Replacements in a minibinder against a Planctomycetota CheW-like protein

The target was a CheW-like domain-containing protein from a Planctomycetota bacterium.

Target sequence: MSERGSHACSFRLDGRLFGFDLARVREVHPYSPWVPVPLAHRGIHGLVNLRGRIHLILNIRALLGLPEKAPSESDLLILFNETAGPSLGVVVDEIGGILPLAGPSLDSSGPLVASAMAAKDDMLTMVRAEALISAVSQREPDGGEKS

Starting binder sequence: SAAEARRISNRIISLKQQILASILKEYFRGEDEQEEIDRLWRELMEAKREAREAGYEKDLEKILAELQ

Backbone model:
Amino acid sequence: MSERGSHACSFRLDGRLFGFDLARVREVHPYSPWVPVPLAHRGIHGLVNLRGRIHLILNIRALLGLPEKAPSESDLLILFNETAGPSLGVVVDEIGGILPLAGPSLDSSGPLVASAMAAKDDMLTMVRAEALISAVSQREPDGGEKS
Amino acid sequence: SAAEARRISNRIISLKQQILASILKEYFRGEDEQEEIDRLWRELMEAKREAREAGYEKDLEKILAELQ
């Protein structure tokens, strides 16, 4: 799978601007009733049945260490392309729009944050969409060691 | 009865947890788990329906929300 680094799907959490590579995003979906999963990792928001397909929705605020927020009917879902696995998405506060990824960036070697860059009058923090699911799983061996 | 309500609540919790486990299994093992996920979802909907028909639906929803 090739990556497209030309545009971001931007969104807000706690007033801060974040983004995913637009190529990873299938759609933005409005608030939907969701099913919480008791005793799940705090990075799990819950399950949503969208048009007959069960989606796992992640609590990206919790995964990024941001302050908790009560669920709101104004929340939105960003749903990912399924080329990397089962139906997955995140819950976000607001959609920020599509932004070009041009200009200098501060790259990060961290597991979830890929880079940061200026975007108009804001700082855009790019998140590794493909890394989110690993953050809620405790069963994977470390990637630098065999089995 | 309280025992019956507790039993149905435990089944609902277990089904939700199994659905999550199957989703994660499909993601990390690459195995097609869609038939199992669909089956578990149907069982979850049926368990919720049983709670409603027995008159427990609202009480169980409140109990489940408070436990988590």

All structures and outcomes here were computed, not measured, with each effect judged by comparing how predicted interfaces scored.

The first candidate carried L20F, and it ranked far lower than the starting design. The binder's L20, on helix 1, had rested against target residues V37, I44 and L56, but with phenylalanine there the complex could not be modelled with confidence. This hydrophobic patch probably had room for leucine but not for a rigid aromatic ring. The starting design remained the template.

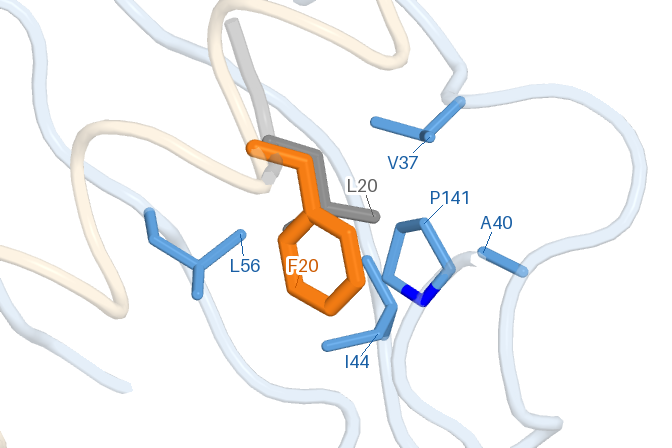
L20F beside target V37, A40, I44 and L56, with the old side chain in gray, the new one in orange and target residues in blue. Only one of the repeated predictions is pictured each time, with dashes for its possible hydrogen bonds; the text counts only contacts that most of the models share.

I19T, one position earlier, was predicted to strengthen binding. The smaller, more polar threonine touched target L47 just as isoleucine had, while L64 on the binder's helix 3 gained a contact with target P38. A small shift in how the binder sat may have helped, though the contacts at position 19 did not explain the gain. This candidate became the template.

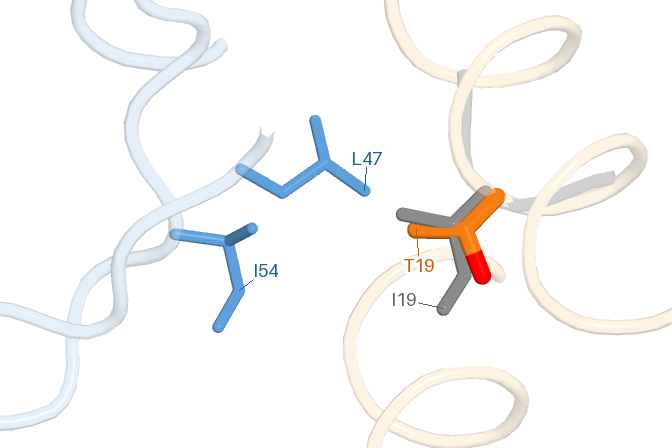
I19T with target L47 and I54.

With Y27W + D38Y, predicted binding was much weaker. In the template, binder Y27 had hydrogen-bonded to the backbone of target L88 and lay against L88 and I133, whereas binder D38, on helix 2, had no consistent partner. The candidate gave no reliable docked structure. Both replacements added bulk, and tryptophan also removed the tyrosine hydroxyl, but their effects could not be separated. Neither was kept.

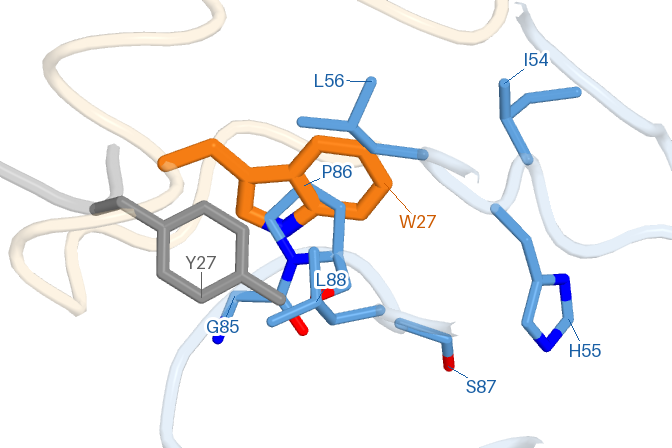
Y27W laid onto the earlier design's pose, near target L56, G85, P86 and L88.

L24F + Y27W was inferior to the template by the score. Binder L24 had only grazed the target, and phenylalanine there reached target I44, I133, V136 and S137. Tryptophan retained the contacts with target L88 and I133 and added G85 and P86, but lost the backbone hydrogen bond. Touching more of the target did not help, perhaps because two large rings so close together fitted awkwardly, and the pair was dropped.

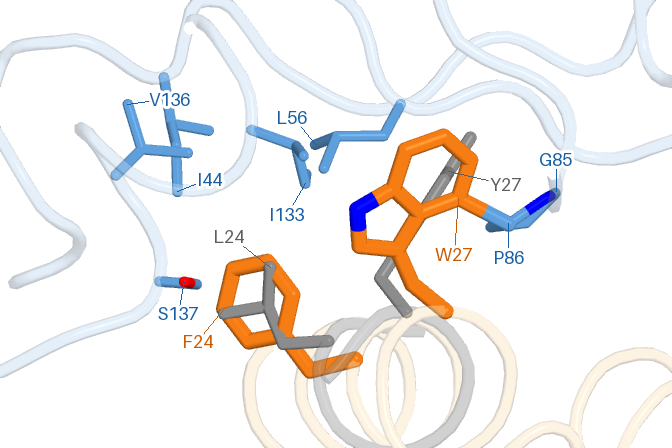
L24F + Y27W among target I44, G85, P86, I133, V136 and S137.

The candidate with K16P + F28L ranked far lower. Binder K16 had lain along target V35, V37 and P38 and hydrogen-bonded to the backbone of P36, and binder F28 had covered target I133, S134 and S137. The replacements shortened side chains at two separate parts of the interface, and no trustworthy pose emerged to show which mattered. The template was unchanged.

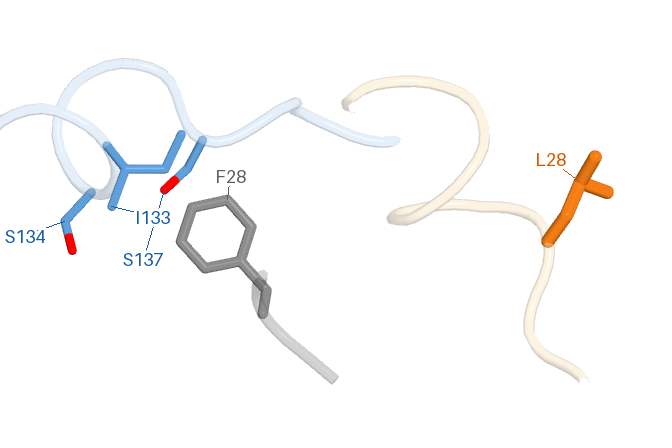
F28L laid onto the earlier design's pose, beside target I133, S134 and S137.

K16P alone was also predicted to weaken binding sharply, again leaving the binder's placement uncertain. Proline cannot donate the hydrogen bond that lysine had made to target P36, and it tends to strain a helix. Either could have mattered in this particular template, where the proline was enough for a large drop without F28L. It was not adopted here.

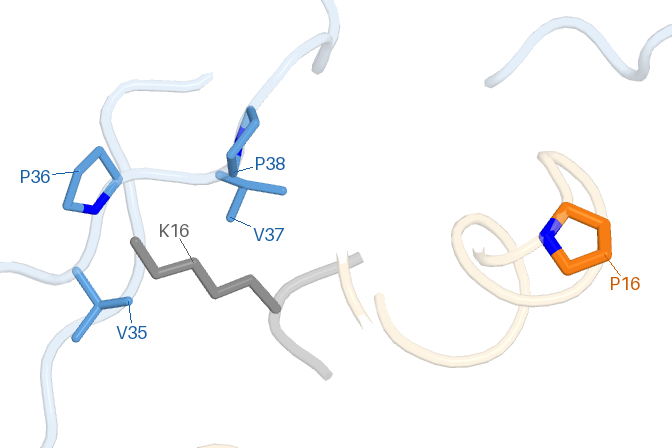
K16P laid onto the earlier design's pose, along target V35, P36, V37 and P38.

Q17H + D38M + W41Y proved far inferior by the score. Binder Q17 had hydrogen-bonded to the backbone of target P38, and W41 on helix 2 had spanned target V35, L47, N49 and I54, while binder D38 had no lasting contact. The candidate could not be docked convincingly. Histidine may have missed the hydrogen bond, or tyrosine may have covered too little of the surface under the tryptophan, but no single cause was isolated. All three were discarded.

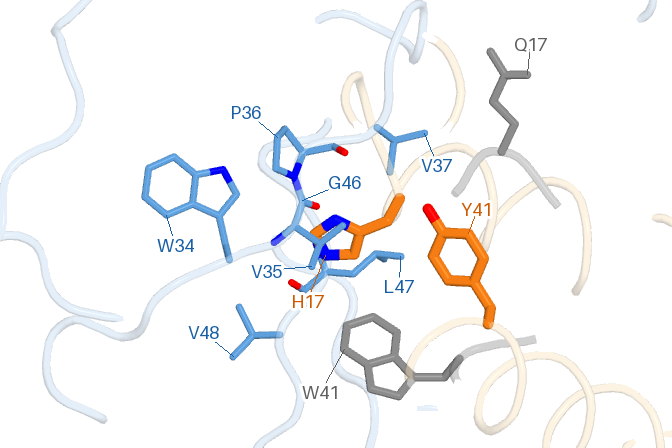
Q17H + W41Y laid onto the earlier design's pose, near target V35, P36, V37 and L47.

K16P + T19I + L60Y ranked higher than the template. This time the binder's proline sat against target V35, V37 and P38, without the hydrogen bond to P36. The restored I19 still met target L47, and position 60 on helix 3 had no regular target contact before or after. Elsewhere, binder L24 settled against target I133, binder L44 reached target V35, and binder Q34 hydrogen-bonded to target R53.

Since proline alone had ranked so poorly, its effect evidently depended on the surrounding sequence. Isoleucine suits a helix better than threonine does, and Y60 might have altered how the binder's helices fitted together, but neither explanation was established. All three replacements went into the new template.

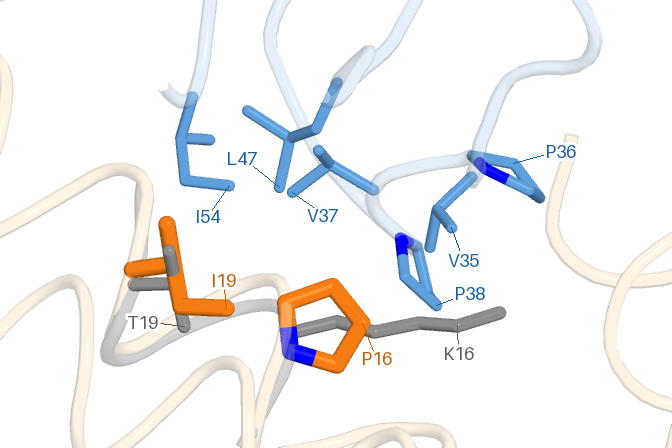
K16P + T19I with target V35, P36, V37, P38, L47 and I54.

I13V + F28E + I37T left predicted binding about the same. Binder V13 still touched target P38, and binder T37 still touched target I54. Glutamate at 28 gave up the phenylalanine's contacts with target I133 and S137. Unless opposing effects cancelled, these three positions did not need large hydrophobic side chains. The template stayed as it was.

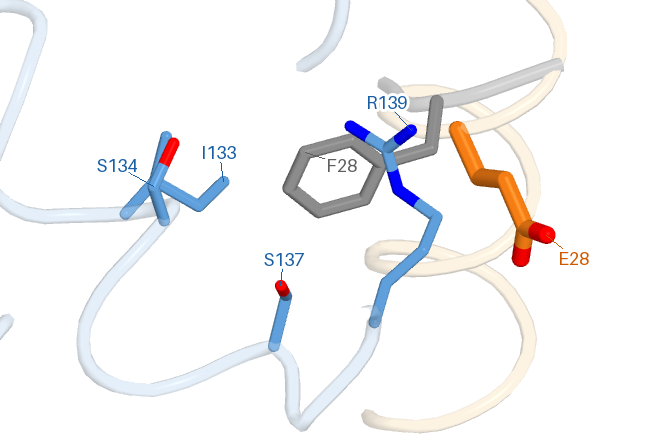
F28E near target I133, S134, S137 and R139.

Predicted binding was weaker with I23S + E26L + Y27W. Binder I23 had bridged target L56 and P86, and serine held on to neither. Leucine at 26 touched target P86 where glutamate had touched G85, and tryptophan at 27 added target A84, G85 and L88 to the tyrosine's P86 and I133. Losing the hydrophobic bridge was a plausible cause, although Y27W had also been part of two earlier lower-ranked candidates. The set was not carried forward.

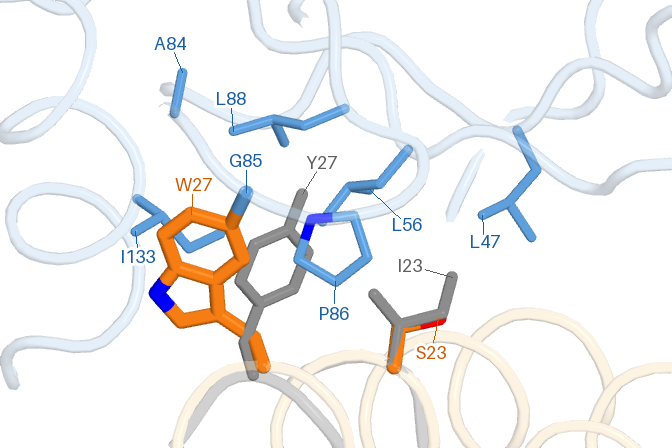
I23S + Y27W with target L56, A84, G85, P86, L88 and I133.

I13L made no real difference to the ranking. Leucine met target P38 just as isoleucine and valine had, suggesting that this contact needed no particular aliphatic shape. The template retained I13.

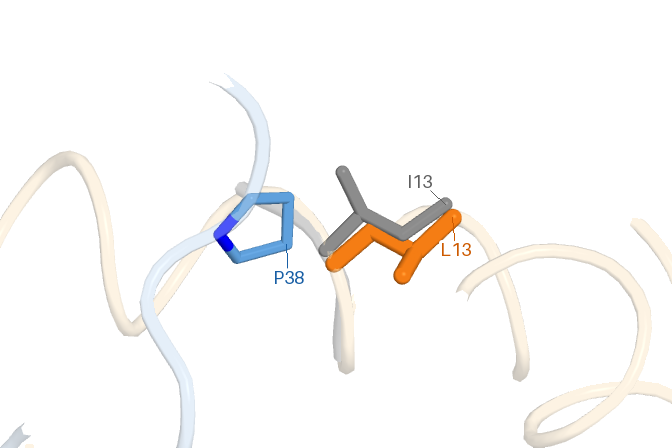
I13L beside target P38.

Q34N also scored about level with the template. The shorter amide on the binder's helix 2 preserved the hydrogen bond to target R53, while losing the additional side-chain contact glutamine had made with it. Either length seemed adequate, and Q34 stayed.

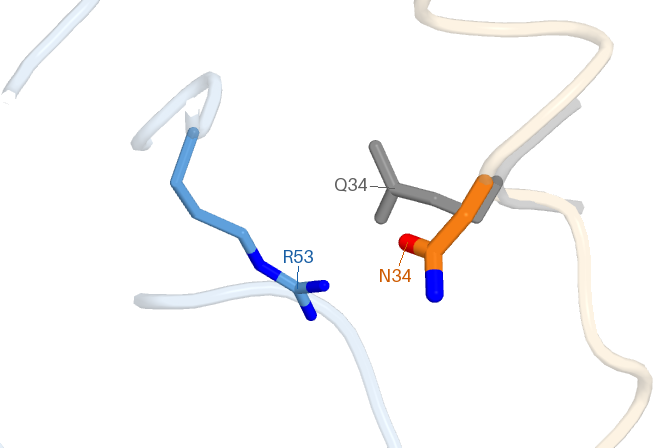
Q34N beside target R53.

F28L + A51L was superior by the score. Binder F28 had touched target I133 and S137, whereas leucine touched only S137. Position 51 on helix 2 made no persistent target contact as alanine or leucine. The contacts therefore did not account for the gain. L51 might have filled space within the binder, but neither replacement could be credited alone. The pair was carried into the template.

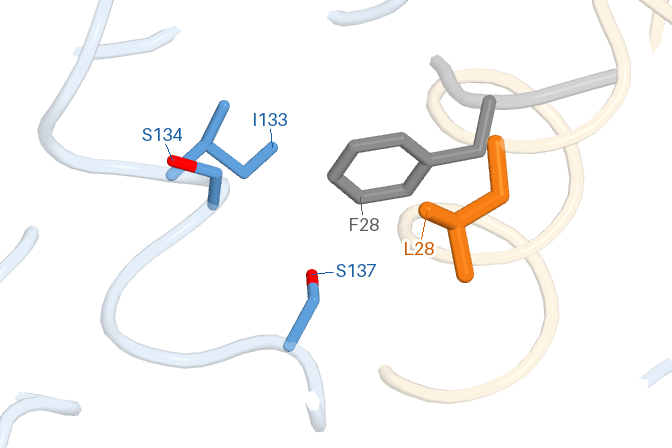
F28L with target I133, S134 and S137.

L24F, now on its own, had little effect on predicted binding. The ring kept leucine's contact with target I133 and extended to V136 and S137. There was apparently room for it in this template, but no reward for the extra coverage, so L24 remained.

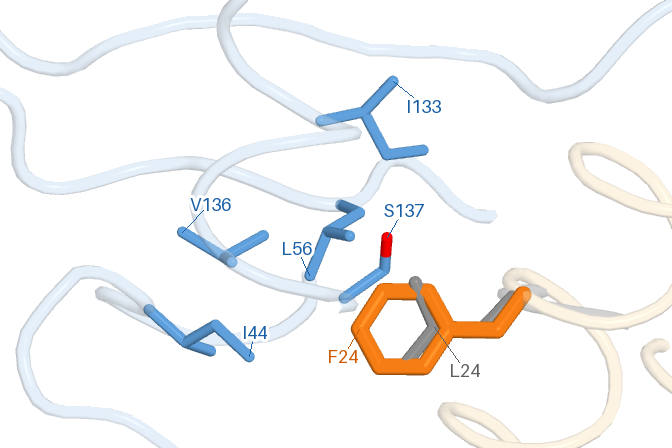
L24F among target I44, L56, I133, V136 and S137.

With L28H the ranking was essentially unchanged. Histidine stayed against target S137 and added a hydrogen bond to it. A bond to an exposed serine competes with water, which may be why it brought no gain. The template kept L28.

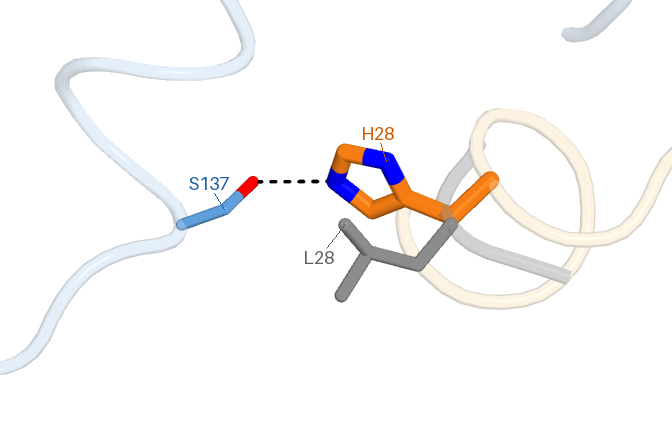
L28H beside target S137.

Y27N came out roughly even with the template. Tyrosine had touched target P86, I133 and S134, while asparagine touched L88 and I133, and binder L28 now reached I133 as well. Three other contacts disappeared: binder P16 with target V35, binder E26 with target P86, and the hydrogen bond from binder Q34 to target R53. An aromatic ring at 27 thus appeared dispensable, although Y27 was retained.

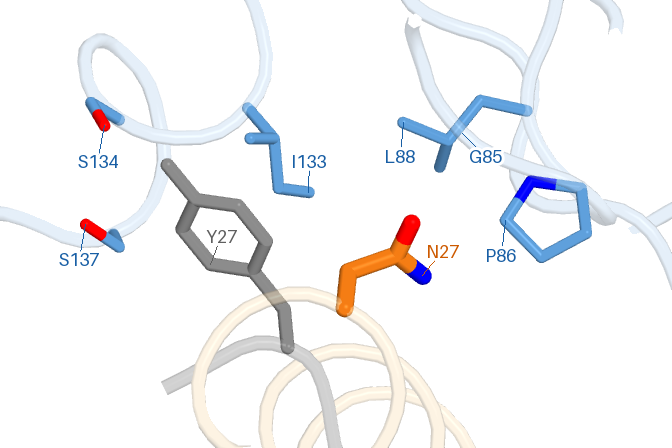
Y27N near target G85, P86, L88, I133, S134 and S137.

I23F + E26K + Y27K was predicted to weaken binding. Phenylalanine at 23 kept target L56 but lost P86, spreading instead to L47, I54, H55 and S87. Lysine at 26 only brushed target P86, where glutamate had contacted both G85 and P86, and lysine at 27 kept only target I133. All three positions thus loosened their hold on the target's G85–P86 loop, a possible reason for the drop. None was adopted.

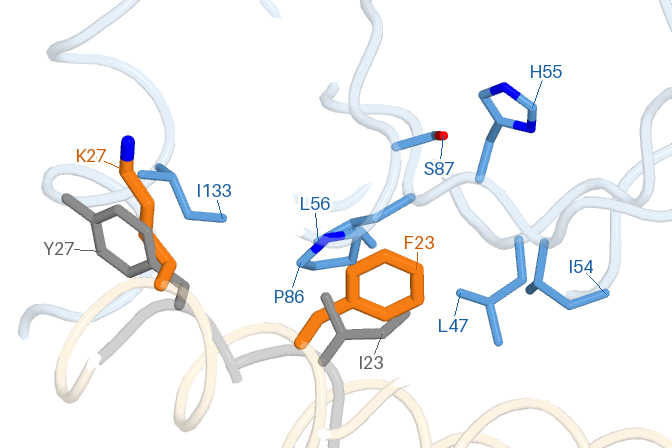
I23F + Y27K with target L47, I54, H55, L56, P86, S87 and I133.

L20E + E26K + Q34L ranked lower too. Glutamate at 20 brought a charge against target V37 and L56 and lost I44. Lysine at 26 left target G85 and P86 and came close to the likewise positive target R53, to which leucine at 34 could no longer hydrogen-bond. Binder L24 gained target L56 and binder Y27 gained target G85, while binder P16 and L44 both lost target V35. Burying a charge and pairing like charges were both likely costs, though their shares were unknown. The template did not change.

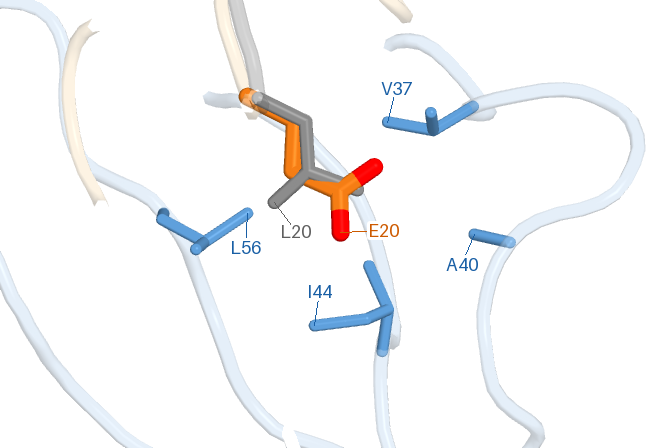
L20E among target V37, A40, I44 and L56.

I37E neither raised nor lowered the ranking appreciably. Binder I37 had rested on target I54, which glutamate scarcely reached. Binder Y27 gained target S137, and the hydrogen bond between binder Q34 and target R53 vanished. As with Y27N, that bond was lost at no evident cost. I37 was kept.

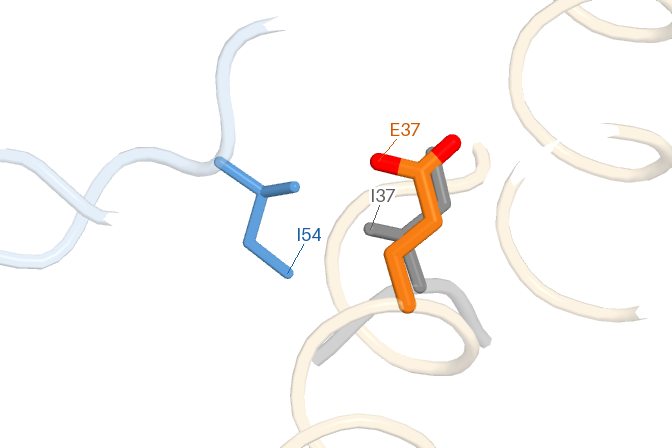
I37E beside target I54.

The best design overall was the template that took up F28L + A51L. It differed from the start by K16P + F28L + A51L + L60Y, with position 19 back to isoleucine. It ranked far higher than the starting design, and its interface was predicted with confidence.

Final binder sequence: SAAEARRISNRIISLPQQILASILKEYLRGEDEQEEIDRLWRELMEAKRELREAGYEKDYEKILAELQ

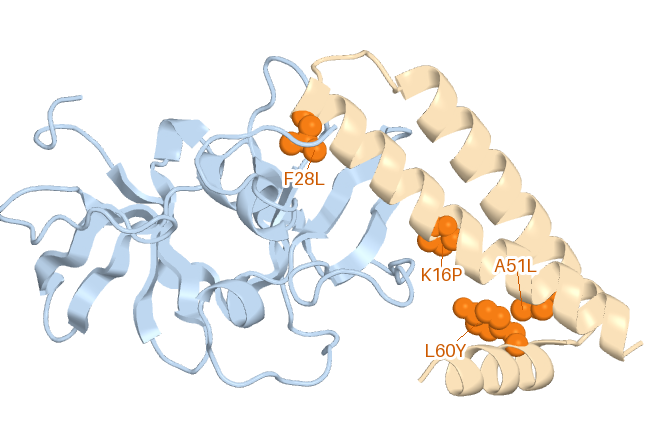
The whole final complex, with the target in pale blue, the binder in pale orange and the side chains that differ from the start as orange spheres.

For this target, the predictions favored a hydrophobic core of medium-sized side chains on the binder's helix 1: L20 against target V37, I44 and L56, and I23 between target L56 and P86, flanked by I19 on target L47 and L24 on target I133. The best design also kept W41 across target V35, L47, N49 and I54, and the hydrogen bond from Q17 to the backbone of target P38, although those two were only ever changed together.

The edges were more forgiving. Binder position 13 accepted several aliphatic side chains, 19 accepted threonine, 24 phenylalanine, 34 either amide, and 27, 28 and 37 polar residues. Extra contacts at 24 and 28 earned nothing by themselves. Proline at 16 was favored only when it arrived with I19 and Y60, so it should not be transferred alone.

The clearest thing to avoid was phenylalanine at binder position 20. With less certainty, since they were tried only in combinations, the predictions also disfavored glutamate at 20, serine or phenylalanine at 23, tryptophan at 27, bulkier residues at 38, and lysine at 26, within reach of target R53.